# Substitutions in a nanobody against a Wolbachia sigma factor

The starting design was a 124-residue nanobody modelled against a sigma-70 family RNA polymerase sigma factor from an unclassified Wolbachia, possibly just one domain of it. It lay with all three CDR loops on a largely helical surface. The structures and binding changes described here came from a computational model, and none was observed experimentally.

Target sequence: MLIPTTSLCINSSTNLTQYIAEVRKFPMLSQEEEVRLAKNWHQYKDISSAHKLITSHLNLVVKIAMKFKNYGLLLMDLVMEGNMGLMHAVKKFNPDLGFRFSTYAVWWIEASIKDFILKSWSFVKIGTTQAQRKLFFSLRKIKKRILQYTNR

Starting nanobody: QVQLVESGGGLVQAGDSLTLSCAASGRYFSAYTMGWFRQHPGKEREFVASIRGPDDKTYYADSVKGRFTISRDDVKNMVYLQMNSLKPEDTAVYYCAAGDNPYYVRSASYYEYWGQGTQVTVSS

Predicted complex (target, then binder):
């Protein structure tokens, strides 16, 4: 198990505040540390290196998940899905390909959250047309833009 | 795990158009770079087109630029290759592929998952 799941299982907005406070305690990695840990994990399957890669990017997951908070889902659920994307990135990242782990991780974190949002709509809305599901994402962007314009 | 199934191949005449489809299964479809490759008889697979997730940036081999268009539908987990102005030289088995590397989008070696292929034959 690459993630200490018991310390990350939180189910309310009060628990989310505690979660955010805890993940902010993990230090950010320098580029050199990131490369070293990624190579150590890739080459030797050193679990400690994988855990440091994960924990040092948990705050990034929260930051990314907040971009999607207006889709009507619990922010903690978005964070947990983003954490699964981060774990996928740690598992699949190859440091020998010449790009940063953090860039690769952002890619998977965003995709995991977007996939969760999209499938949550499709799963809940039996009978909803494909056009209505695509409109769901569009309307929230439009509503946000209108509220910003009218709220002076 | 991602499973890929191509369809839409067939026999057409030079100048015709054809659309290939690729149905993908599995989680995180929108994160994968999706690509089309083709294999002429007796040759290695060659790059045709790819579309990067999640920014949908597209890449084409020089031999198909302006004639072929790749697109994706992340709701349906589908990838499409619209092939216009087909030439006999386009005759090949076309493969759908998925990779989790957003930077090396033209190389077959960076695609982890592959379909079975669909035959496209362009007669003169």
């Amino acid at each position: 198990m690459l993630i200490p799941t018991t310390s990350l299982c939180i189910n309310s907005s009060t628990n989310l505040t505690q979660y955010i406070a805890e993940v902010r305690k993990f230090p950010m990695l320098s580029q050199e540390e990131e490369v070293r840990l990624a190579k150590n994990w890739h080459q030797y399957k050193d679990i400690s290196s994988a855990h440091k890669l994960i924990t040092s990017h948990l705050n990034l997951v929260v930051k990314i998940a907040m971009k999607f908070k207006n889709y009507g889902l619990l922010l903690m659920d978005l964070v947990m899905e983003g954490n699964m994307g981060l774990m996928h990135a740690v598992k699949k990242f190859n440091p020998d390909l010449g790009f940063r782990f953090s860039t690769y991780a952002v890619w998977w974190i965003e995709a995991s959250i977007k996939d969760f949002i999209l499938k949550s709509w499709s799963f809940v809305k039996i009978g909803t047309t494909q056009a209505q599901r695509k409109l769901f994402f569009s309307l929230r962007k439009i509503k946000k833009r209108i509220l910003q314009y009218t709220n002076r | 795990q991602v499973q890929l199934v191509e369809s839409g191949g067939g026999l057409v005449q030079a100048g015709d158009s054809l659309t290939l489809s690729c149905a993908a299964s599995g989680r995180y479809f929108s994160a994968y770079t999706m690509g089309w490759f083709r294999q002429h008889p007796g040759k290695e697979r060659e790059f045709v087109a790819s579309i990067r997730g999640p920014d949908d940036k597209t890449y084409y081999a020089d031999s198909v630029k302006g004639r072929f268009t790749i697109s994706r539908d992340d709701v349906k987990n589908m990838v499409y290759l619209q092939m216009n102005s087909l030439k006999p030289e386009d005759t090949a088995v076309y493969y759908c592929a998925a990779g989790d590397n957003p930077y090396y989008v033209r190389s077959a070696s960076y695609y982890e998952y592959w379909g079975q292929g669909t035959q496209v034959t362009v007669s003169s």

Residues are numbered sequentially along each chain, without an antibody numbering scheme.

The target's W107 and W108 lay at the center of the site. Nanobody residues A31, Y32 and D100 rested against W108, while R52, P54 and P102 covered W107. Around them, the nanobody's R27 formed a salt bridge with target E81, and its D100 and E112 both paired with target K92. The CDR3 tyrosines Y103 and Y104 reached a target loop carrying L97 and F99. Both chains had a Y104, and the target's lay against nanobody P102.

Each variant was built on, and compared with, the best design up to that point, called the parent sequence.

## S30L

S30, in CDR1, only grazed the target's A111. With leucine there, the nanobody was expected to be a much stronger binder, and this variant became the parent sequence.

L30 lay against target K114, D115 and R133, and its backbone hydrogen-bonded to D115. Nanobody P54 gained a backbone hydrogen bond to R133, while D100 lost its salt bridge to K92. Lysine and arginine have long hydrocarbon stems beneath their charges, and leucine probably covered a surface that serine was too small to reach.

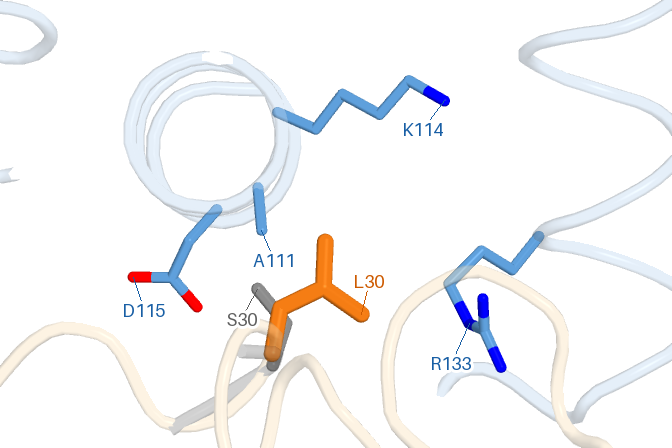
S30L near target A111, K114, D115 and R133, with the old binder laid onto the new pose, the old side chain gray, the new one orange and target residues blue. Each close-up shows one of several predicted models, with close polar atoms joined by dashes; the discussion ignores those that don't recur across predictions.

## P54L/Y103H

In CDR2, P54 touched target W107 and A111 and made its backbone bond to R133. In CDR3, Y103 leaned on target F99. The double variant was superior by the score, and both substitutions were carried forward.

L54 kept W107 and A111 and extended to K114, though the R133 bond disappeared. H103 still met F99, and nanobody D55 gained a backbone hydrogen bond to target Q130. More nonpolar contact beside L30 is a plausible explanation, but neither substitution was tested alone.

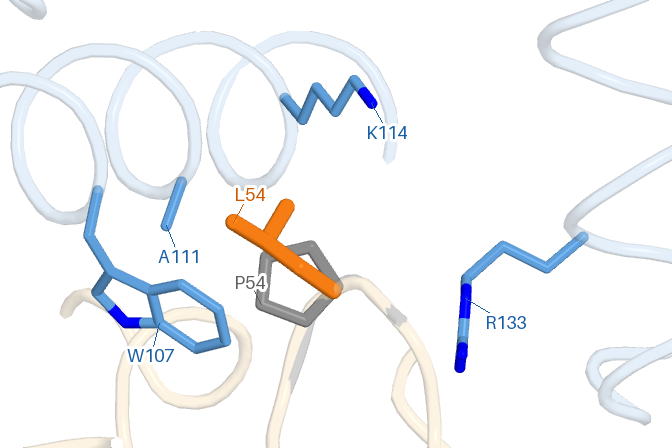
P54L with target W107, A111, K114 and R133.

## P102L

P102, in CDR3, sat against the target's Y104 and W107. Replacing it with leucine gave what was expected to be a weaker binder, so proline stayed.

L102 retained only W107. Hydrogen bonds from nanobody Y28, L30 and D55, to target E81, D115 and Q130 respectively, were also lost. Proline's compact ring may have both fitted the two aromatics and held the loop in shape.

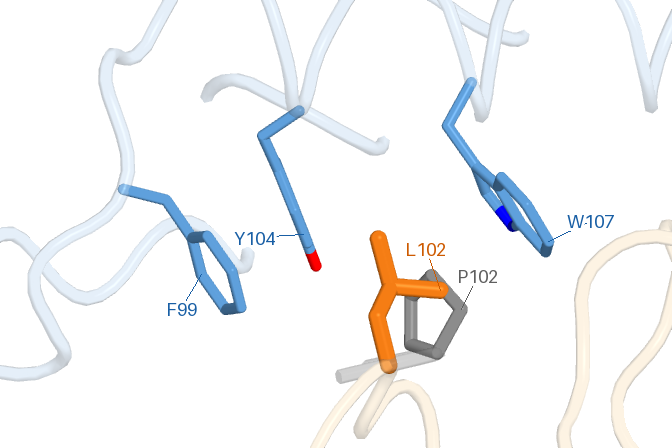
P102L with target F99, Y104 and W107.

## F29M/L30I

These CDR1 substitutions replaced F29, which brushed target D115 and K119, and L30, which lay across K114, D115 and R133. The variant was far inferior by the score and was set aside.

The model could not place it reliably on the target, leaving no contacts to interpret and no way to divide the loss between the substitutions from this variant alone.

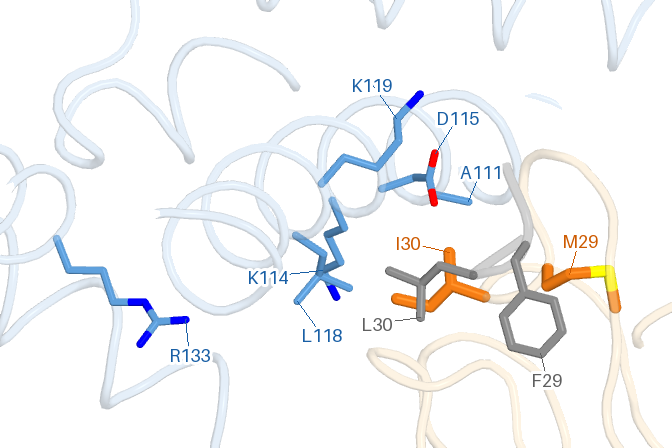
F29M/L30I with target A111, K114, D115, L118, K119 and R133.

## L30S

Here L30, with its contacts to target K114, D115 and R133, reverted to serine. A much weaker binder was predicted, and the parent sequence kept leucine.

S30 hydrogen-bonded to D115 but supplied none of leucine's packing. A polar contact apparently could not make up for the uncovered surface.

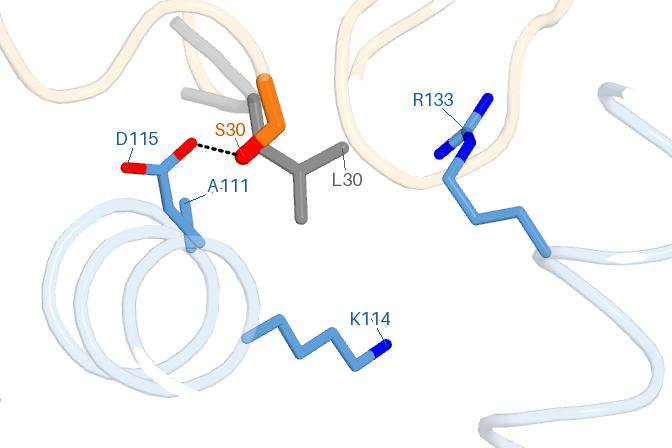
L30S with target A111, K114, D115 and R133.

## L30I

This time isoleucine alone replaced L30 on the target's K114, D115 and R133 patch. By the score, the result was far inferior to the parent sequence.

I30 touched A111 and D115, missing K114, R133 and the backbone bond to D115. Framework residues D74 and V75 also lost contacts with target K119 and T128. Isoleucine matches leucine in size but branches closer to the backbone, so shape seemed to matter as well as hydrophobicity.

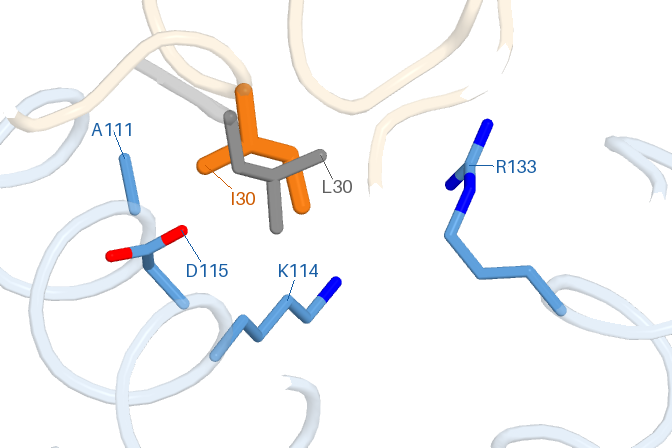
L30I with target A111, K114, D115 and R133.

## Y32E/P102M

Y32 in CDR1 rested on target W108, and P102 on target Y104 and W107. The variant carrying both substitutions was expected to be a much weaker binder and was dropped.

No dependable pose emerged. Putting a charge beside tryptophan and removing proline's constraint could each have been costly, but their effects could not be separated.

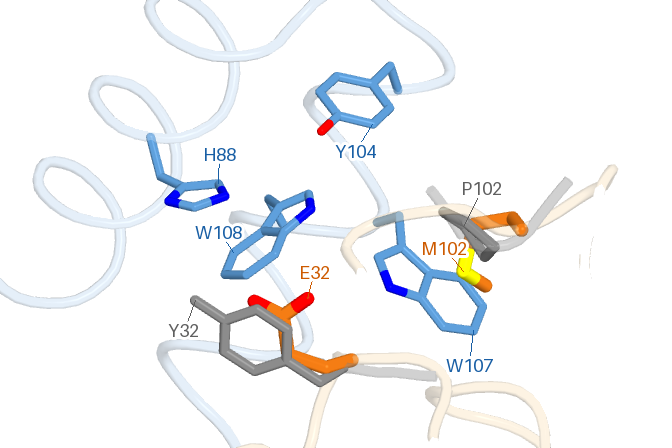
Y32E/P102M laid onto the earlier design's pose, with target H88, Y104, W107 and W108.

## L30I/H103F

L30, still against target K114, D115 and R133, became isoleucine, while H103, beside target F99, became phenylalanine. This pair scored as far inferior, and neither was kept.

F103 preserved the F99 contact, and I30 again reached only A111 and D115. Since L30I alone had caused a large drop, the result said little about phenylalanine, except that it offered no rescue.

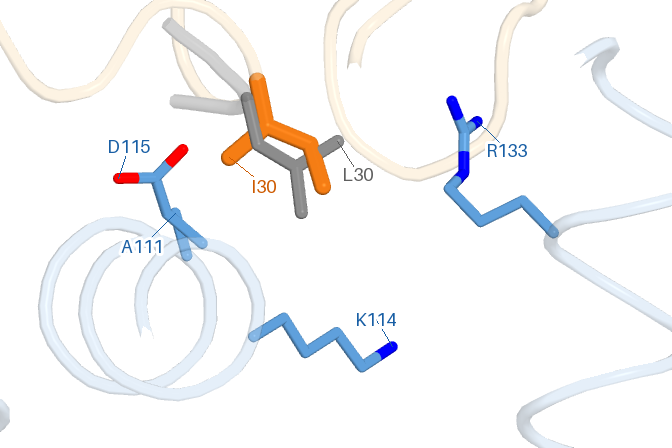
L30I, from L30I/H103F, with target A111, K114, D115 and R133.

## L30I/D56G

The same substitution of L30 was combined with removal of the D56 side chain in CDR2, which touched target Q130 and formed a salt bridge with R133. The model expected a much weaker binder, leaving the parent sequence unchanged.

G56 lost the salt bridge and scarcely met Q130. I30 did reach R133 this time, along with A111 and D115, yet still missed K114 and the backbone bond. That suggested R133 contact was not enough, although the glycine confounded the comparison.

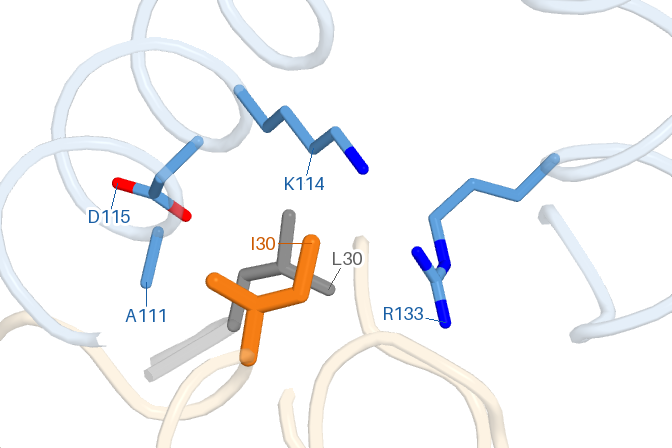
L30I, from L30I/D56G, with target A111, K114, D115 and R133.

## Y28T/Y104I

Y28, in CDR1, hydrogen-bonded to target E81 and touched S112. The nanobody's Y104, in CDR3, lay against target L97 and F99 and hydrogen-bonded to the L97 backbone. Exchanging both tyrosines yielded what was expected to be a stronger binder, which became the new parent sequence.

T28 kept S112 and picked up W108, while I104 held only L97. Both tyrosine hydrogen bonds were gone. The smaller residues may have let the nanobody settle against W108, but the contacts did not fully explain the gain or show which substitution produced it.

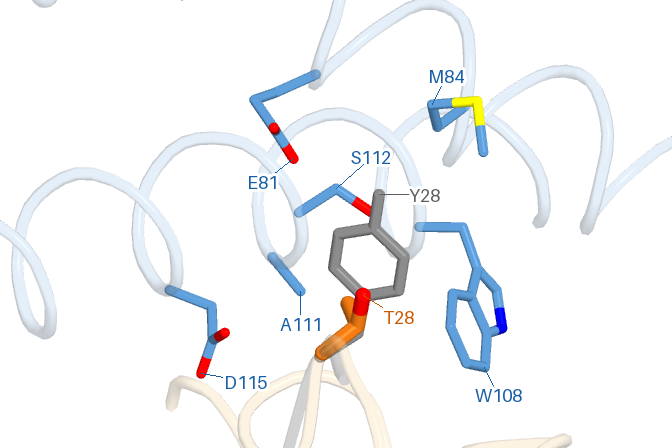
Y28T with target E81, M84, W108, A111, S112 and D115.

## L30N

In the new parent sequence, L30 touched target K114 and D115 and retained its backbone bond to D115. Asparagine in its place was far inferior by the score and was not adopted.

N30 contacted A111 and D115 and hydrogen-bonded to the A111 backbone, but lost K114. Nanobody D74 and D100 also lost hydrogen bonds to target K119 and H88. Asparagine branches at the same point as leucine, so the position probably needed a nonpolar tip too.

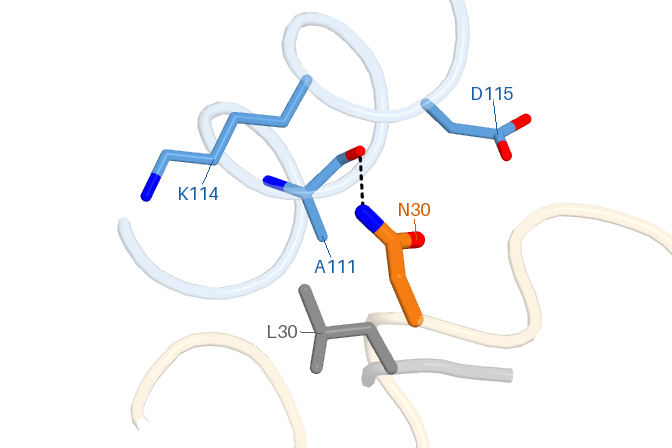
L30N with target A111, K114 and D115.

## Y32P/Y110E

Y32 lay on target W108, and Y110, in CDR3, on target L97. With these two substitutions the nanobody was expected to be a far weaker binder, so both tyrosines stayed.

The binding position became too uncertain to analyze. Each substitution removed an aromatic ring from a hydrophobic partner, and proline may also have distorted CDR1.

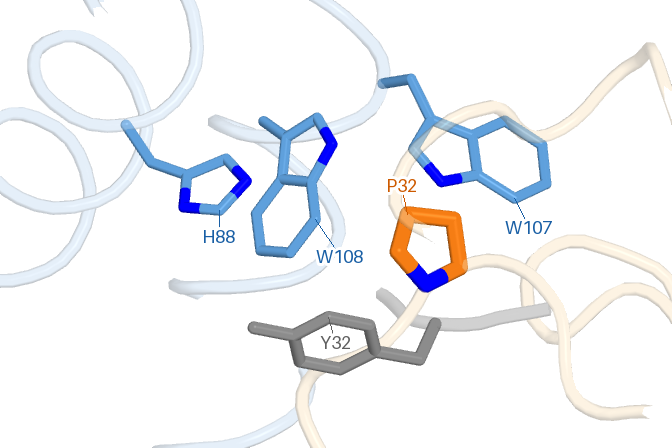
Y32P laid onto the earlier design's pose, with target H88, W107 and W108.

## Y32H/E112G

This variant changed Y32, on target W108, together with the nanobody's E112, whose salt bridge went to target K92. The score put it far below the parent sequence.

H32 still touched W108, but G112 made no lasting contact. Nanobody D100 regained its salt bridge to K92, evidently without making up the difference. The smaller ring, the lost charge or a looser CDR3 could each have contributed.

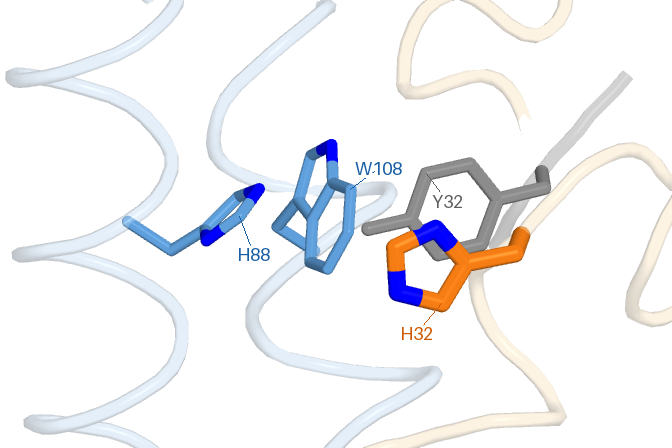
Y32H with target H88 and W108.

## R52S/I104A

R52, in CDR2, lay against target W107, and nanobody I104 against target L97. Shortening both gave an expected weaker binder, which was not carried forward.

Neither S52 nor A104 kept a steady hold on the target. Nanobody D100 also lost its packing with K92 and its backbone bond to target Y104. A few new contacts appeared elsewhere, but they probably did not compensate for two side chains that now fell short.

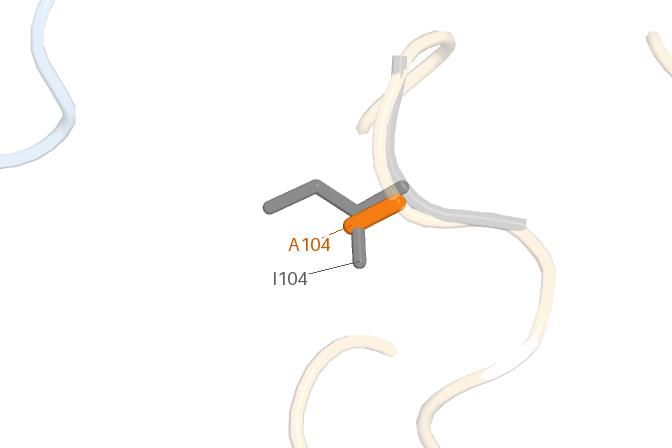
I104A, with the old binder laid onto the new pose and no target residue close enough to be drawn.

## A31V/Y110F

A31, in CDR1, touched target W108 and made a backbone hydrogen bond to W107, while Y110 touched target L97. The combination was inferior by the score, and the parent sequence stood.

V31 kept alanine's contacts and added A111, and F110 remained on L97. However, nanobody Y32 lost W108, and L30 and D100 lost hydrogen bonds to target D115 and H88. Valine may have crowded its neighbors, though the missing hydroxyl at 110 could not be ruled out.

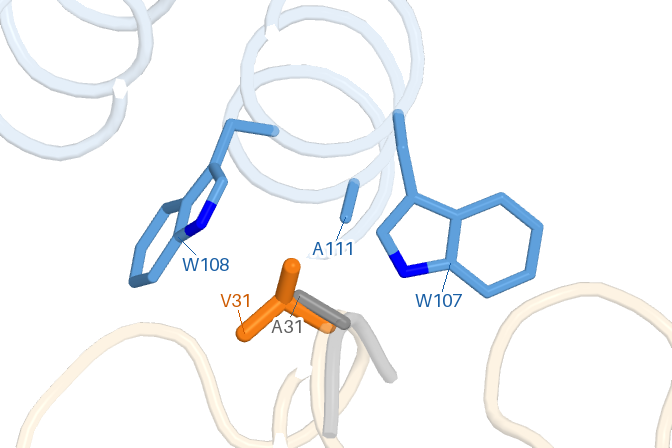
A31V with target W107, W108 and A111.

## L30V

Valine replaced L30 and its contacts with target K114 and D115. This variant was expected to be a much weaker binder, and leucine was retained.

Like isoleucine, V30 touched A111 and D115 without reaching K114 or making the backbone bond to D115. It was probably too short and branched too early.

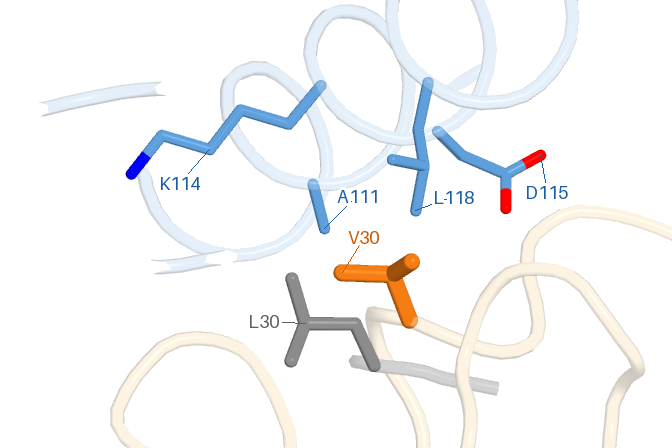
L30V with target A111, K114, D115 and L118.

## The resulting design

The best design came from the Y28T/Y104I variant and carried Y28T/S30L/P54L/Y103H/Y104I relative to the start. It was expected to be a much stronger binder than the starting nanobody, and its interface was modelled with confidence.

Final nanobody: QVQLVESGGGLVQAGDSLTLSCAASGRTFLAYTMGWFRQHPGKEREFVASIRGLDDKTYYADSVKGRFTISRDDVKNMVYLQMNSLKPEDTAVYYCAAGDNPHIVRSASYYEYWGQGTQVTVSS

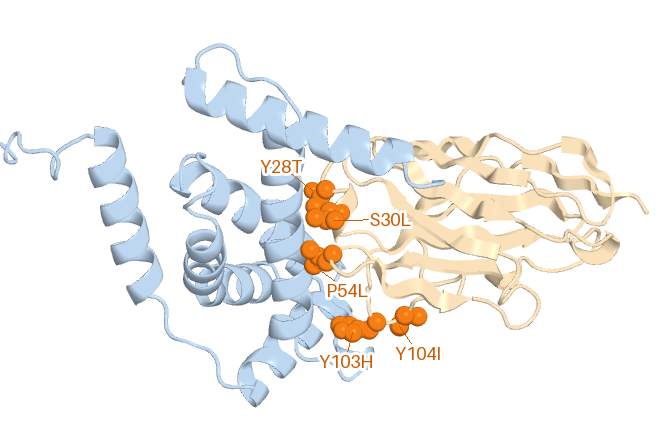
The whole final complex, with the target pale blue, the binder pale orange and side chains that differ from the start as orange spheres.

## What the predictions favor against this target

The clearest preference was for leucine at nanobody position 30, lying against target K114 and D115 with a backbone bond to D115. Serine, asparagine, isoleucine and valine all missed K114 and were predicted to bind far more weakly, so both polar and beta-branched residues looked worth avoiding there.

The predictions also favored covering the target's two tryptophans, with nanobody T28, A31, Y32 and D100 on W108, and R52, L54 and P102 on W107. Proline at 102, which also met target Y104, was preferred to leucine in a direct test. The case for a small residue at 31, tyrosine at 32 and a long side chain at 52 was less certain, because those positions changed only in pairs.

At the edges, the favored design set nanobody I104 and Y110 against target L97, placed a ring at 103 beside F99, and kept salt bridges from its R27 and E112 to target E81 and K92. Trimming such contacts away accompanied predicted losses, whereas the tyrosine hydrogen bonds at nanobody positions 28 and 104 appeared dispensable. Overall, the predictions favored well-fitted nonpolar contact over extra polar bonds.